User: The target is an OmpH family outer membrane protein from Desulfovibrio.

Its sequence: MRTSRIIAPLLVGLFVLTGCQQQESQVAQPKIAIVDMGRVMRDSEPGKEGVKFLESQQAGMQAQLDAIQDRLEKNPKVEAAMQELQRVYAASQQRMQAEQQNVVNLLFDSVQRVINSYRESQGYDIILGAEAVASSRPGA

The starting 68-residue minibinder: MSEKFKKLKSDEAFMEAEPEVLMNGDEKEVEEFLAAYKEFNPGLPPAHMEAHQNFVRKVWRLIKLIQA

Predicted structure:
């Protein structure tokens, strides 16, 4: 059976620290980790789904080029084929840029949340992307 | 000729230069352009870079077929 005693507070205030407490806060060294953001995006489930989506878009664009080639071989209307090729090229470049940017934006928010939770659980002060550090060492 | 593509420092710069290479370049110039773009984007997955290069090559081949 545990016995609890109420102990009266001991006032050691007679040892007043005179001249005492202009101690500067010691700056703790930050705990830093480095992560390869490109690898995280490729290897995560959202990243793998984003890559798969981009690959299917690239396959669709390739099929559009194949259709232009087939039509040109069957009916060589070169002016119309050039106009169609220009439209497919412009649309595919705009689509790929927009899809890449959209995937990056969505993954960045999701990956940021996961990395932040990991930082907190492991006691790191900051986590850097490897691309942010590469300029400090050749080949890093 | 690889020197002229080393000046390209952004995706927008590569996009602006690409139509001229496709319309007027020979196969060697196209391949140098694609190699420079690959070097500019080392973080892009290899399979994605290869698919992009194949798309651009096919556009070039179709342009040359049409111009012939």

What is the site like?

Expert: It is a helical surface mixing hydrophobic side chains with glutamines and charged residues. Every structure here is modeled, and every binding outcome is a prediction from the modeled interface, not a measurement.

User: What does I66S do in the binder's helix 4?

Expert: I66 rests against target L72, V78, A81 and M82. The edit is predicted to be deleterious. Serine keeps only M82, and is probably too small and polar to cover this hydrophobic patch.

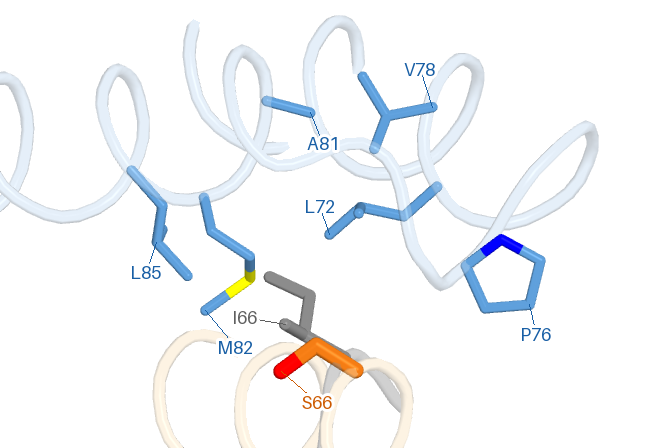
I66S near target L72, V78, A81 and M82, with the old side chain gray, the new one orange and target residues blue. In every panel, a dashed line is a polar contact in that particular model; the text counts only contacts that most of the models share.

User: And H52F, in the same helix?

Expert: H52 only grazes target Q58 and Q93. Computed binding goes down sharply. The mutant cannot be placed reliably, so contacts offer no explanation, though a nonpolar ring may suit those glutamines poorly.

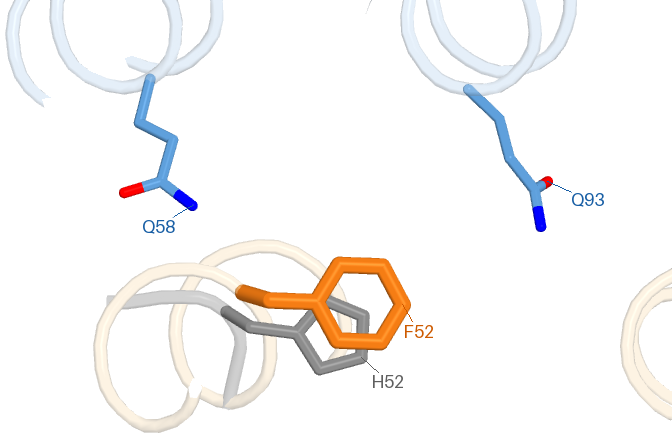
H52F with target Q58 and Q93.

User: What about A47E?

Expert: A47, early in helix 4, makes no lasting target contact. The edit is predicted to be neutral. Glutamate finds no steady partner either, which may be why.

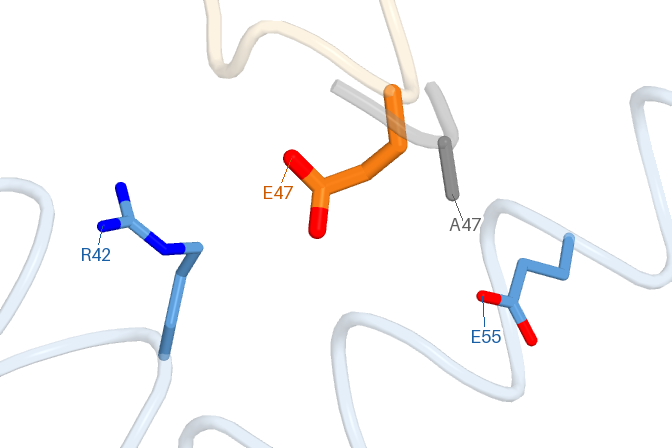
A47E with target R42 and E55.

User: How does F55Q fare?

Expert: Binder F55, midway along helix 4, nestles among target M61, L65, Y89 and S92. Glutamine is predicted to destabilize the complex greatly. No dependable pose emerges; an amide probably cannot replace the ring's broad nonpolar surface.

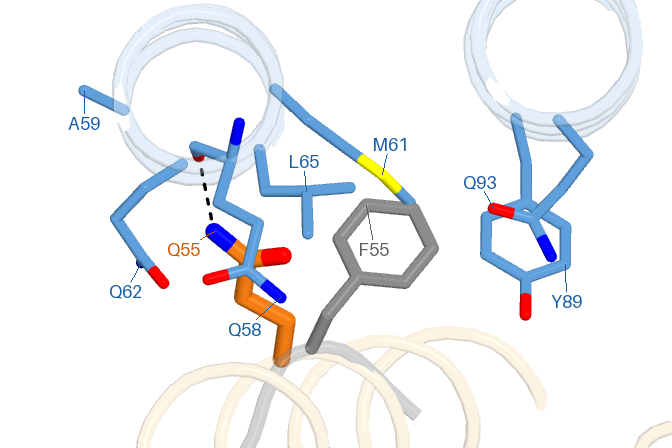
F55Q with target M61, L65 and Y89.

User: And K58V?

Expert: Binder K58, on helix 4, lies against target L65, forms a salt bridge with D66 and hydrogen-bonds to Q69. Valine is computed to be highly unfavorable. The binder's placement becomes uncertain, plausibly because a short, uncharged side chain can make neither polar link.

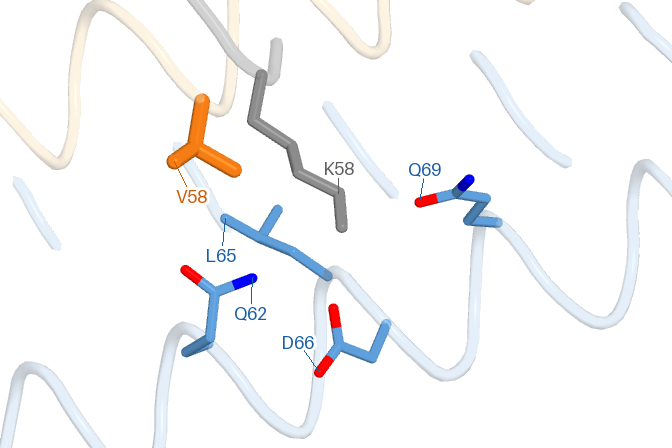
K58V with target L65, D66 and Q69.

User: What happens with E18L, in helix 2?

Expert: E18 hydrogen-bonds to target Y89 and Q93 and also leans on Y89. Computed binding drops steeply, and no reliable pose remains. Leucine's side chain cannot accept hydrogen bonds, which likely matters here.

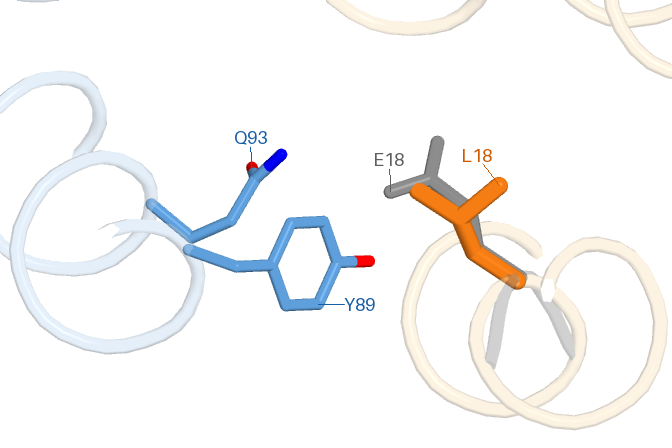
E18L laid onto the parent's pose, with target Y89 and Q93.

User: What about E18D+F55A?

Expert: E18 bonds to target Y89 and Q93, while F55 sits between M61, L65, Y89 and S92. The pair is predicted to be strongly deleterious, with no trustworthy pose. The shorter acid, the missing ring or both could be responsible.

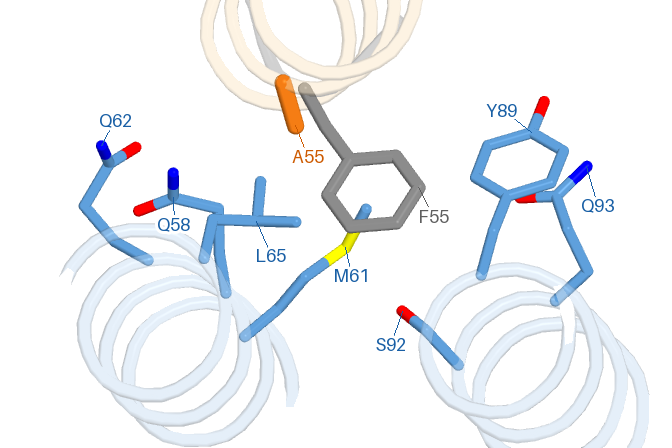
F55A with target M61, L65, Y89 and S92.

User: And L22M?

Expert: L22, on helix 2, touches target Y89. Methionine is computed to be very unfavorable. The mutant has no convincing placement, and the contacts do not explain such a large effect from a conservative edit.

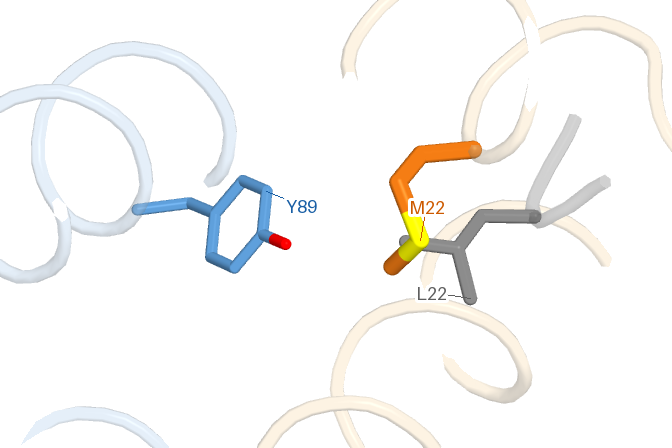
L22M with target Y89.

User: How about F55L+K58Y?

Expert: Both binder residues meet target L65, with F55 also against Y89 and K58 linked to D66 and Q69. Together the edits are predicted to destabilize the complex severely, leaving the pose unresolved. Losing the ring at one position or the charge at the other could account for it.

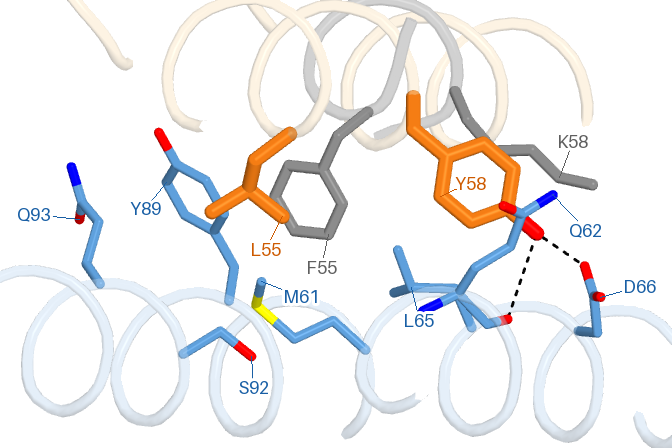
F55L+K58Y with target M61, L65, D66 and Y89.

User: What does K4E+H48L do?

Expert: K4, on helix 1, has no steady target partner, and H48, on helix 4, touches target L54. Computed binding goes up greatly, and this mutant becomes the parent sequence. L48 spans target V51, L54 and E55, while E4 makes no stable contact and binder M15 loses target Q97. Broader hydrophobic packing by leucine is a plausible reason, but neither edit is tested alone.

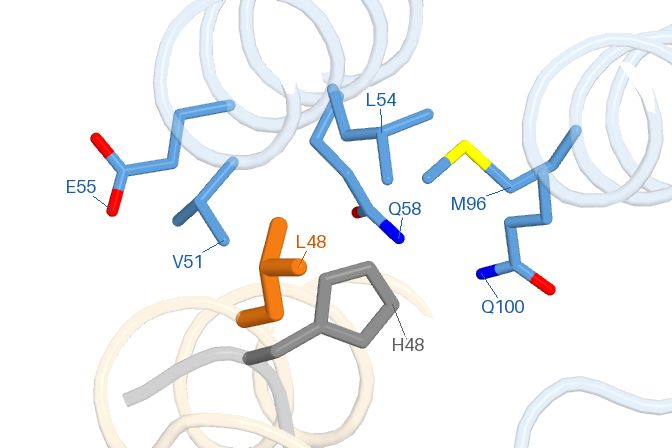
H48L with target V51, L54 and E55.

User: From there, what about E18D+L48G?

Expert: E18 engages target Y89 and Q93, and L48 covers V51, L54 and E55. This mutant is computed to be highly unfavorable and lacks a reliable pose. Glycine removes the packing side chain and aspartate may fall short of its partners; their effects cannot be separated.

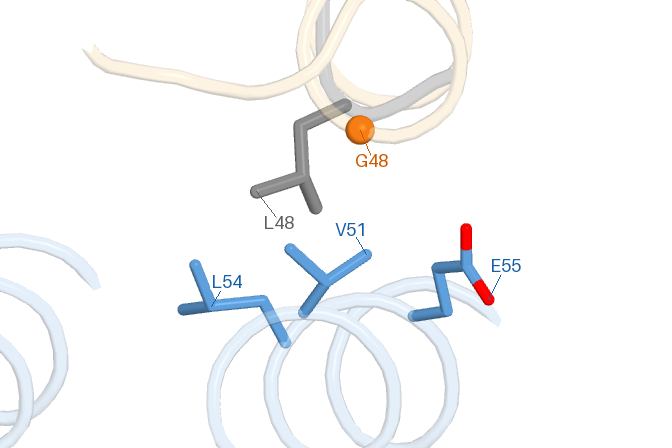
L48G with target V51, L54 and E55.

User: And E12Y?

Expert: E12, on helix 2, has no persistent target contact. Computed binding goes down. Y12 touches target V104 and forms a backbone hydrogen bond with Q100, but the pose shifts and binder E18 stops packing against target Y89. The new contacts may cost more than they return.

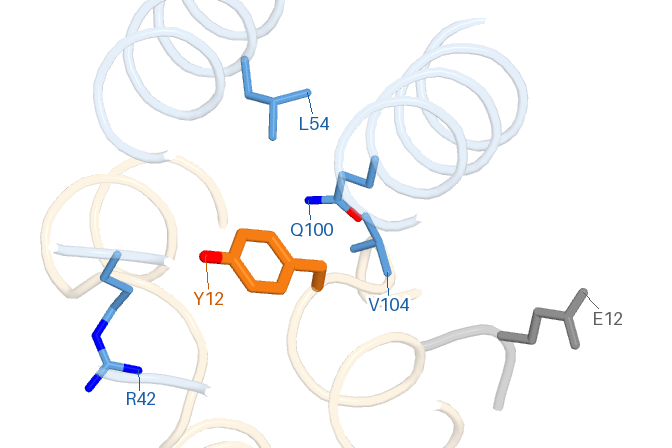
E12Y with target Q100 and V104, the old binder laid onto the new pose.

User: What about A51G?

Expert: Binder A51, on helix 4, sits against target Q58. Glycine is predicted to be beneficial and joins the parent sequence. It only brushes Q58, but binder L48 gains a backbone hydrogen bond with that residue, A47 meets target E55 and I63 meets L85, while I66 loses L72. Removing the methyl may let the helix settle closer.

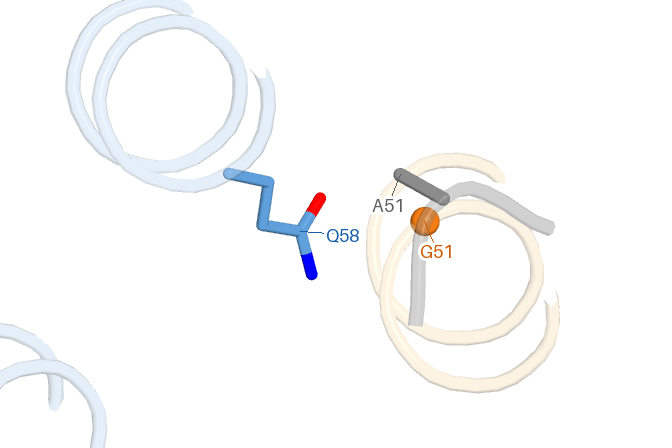
A51G with target Q58.

User: How does I66M fare?

Expert: I66 now contacts target V78, A81 and M82. Computed binding is essentially unchanged, so the parent sequence stays. Methionine also reaches target L72 and L85, but the cost of ordering its flexible chain may offset that.

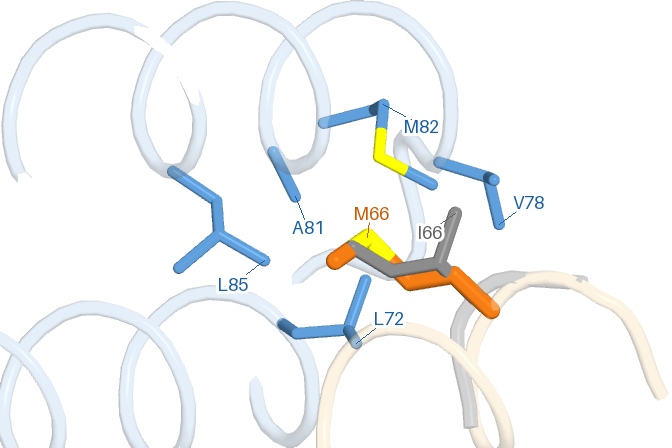
I66M with target L72, V78, A81, M82 and L85.

User: And D11E+V59I?

Expert: D11, on helix 2, skims target Q97; V59, on helix 4, contacts target L65, L85 and Y89. The pair is predicted to be neutral and is not kept. E11 has no steady partner and binder I66 regains target L72. I59 keeps valine's partners, so its extra carbon seems to add little.

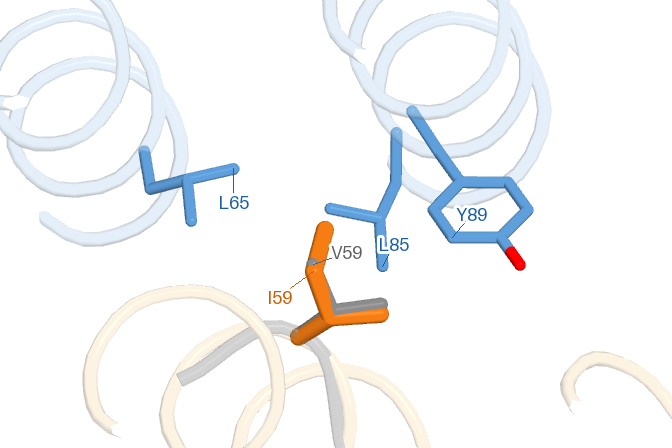
V59I with target L65, L85 and Y89.

User: What does F55E do?

Expert: F55 still lies among target M61, L65, Y89 and S92. Glutamate is predicted to be strongly deleterious. It contacts only target Q58 and M61, and binder I63 loses target L85. A charge probably fits poorly in this largely nonpolar spot.

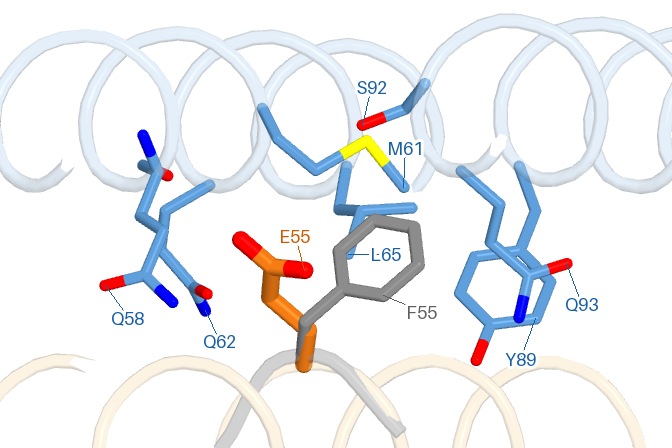
F55E with target Q58, M61, L65 and Y89.

User: And L22V+G43D?

Expert: L22 leans on target Y89, and G43, in a binder loop, just reaches R42. Computed binding holds about level, and neither edit is carried forward. V22 keeps Y89, binder P19 joins it there, and D43 forms a backbone hydrogen bond with target R42. Valine appears to preserve enough packing, at least in this pairing.

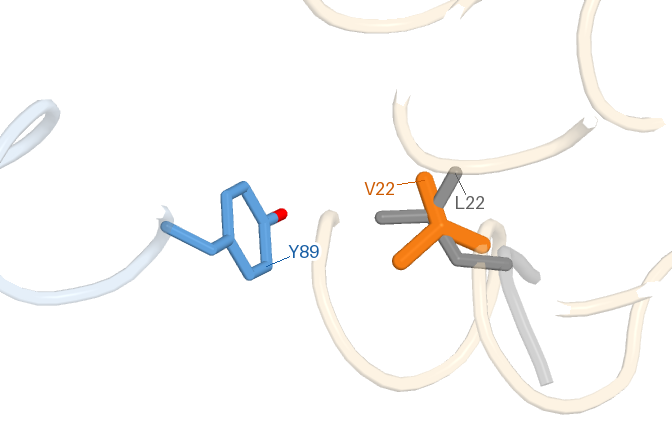
L22V with target Y89.

User: Which design is best overall?

Expert: It is K4E+H48L+A51G, with a confidently modeled interface and predicted binding far above the start.

Its sequence: MSEEFKKLKSDEAFMEAEPEVLMNGDEKEVEEFLAAYKEFNPGLPPALMEGHQNFVRKVWRLIKLIQA

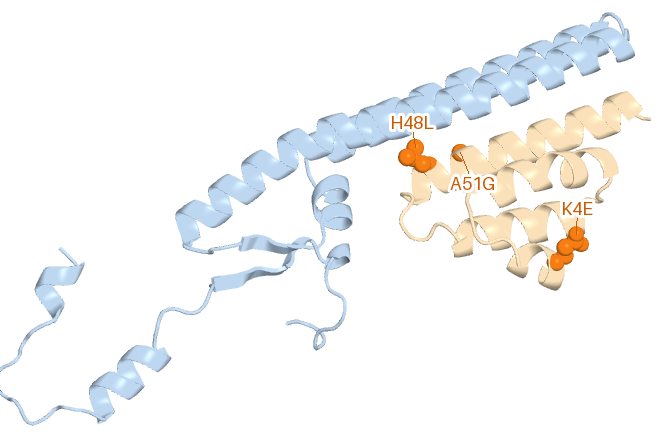
The final complex, with the target pale blue, the binder pale orange and the side chains changed by K4E+H48L+A51G as orange spheres.

User: What does this target want from a binder?

Expert: The predictions favor a hydrophobic stripe along binder helix 4: leucine at 48 against target V51 and L54, phenylalanine at 55 among M61, L65 and Y89, and isoleucine or methionine at 66 against V78, A81 and M82. Binder V59, L62 and I63 fill in around target L85, and glycine is preferred to alanine at binder position 51.

They also favor keeping the flanking polar links, binder K58 to target D66 and Q69 and binder E18 to target Y89 and Q93, along with a branched hydrophobic residue at binder position 22.

In the binder, they argue against polar replacements at 55 or 66, nonpolar ones at 18 or 58, methionine at 22, phenylalanine at 52 and tyrosine at 12.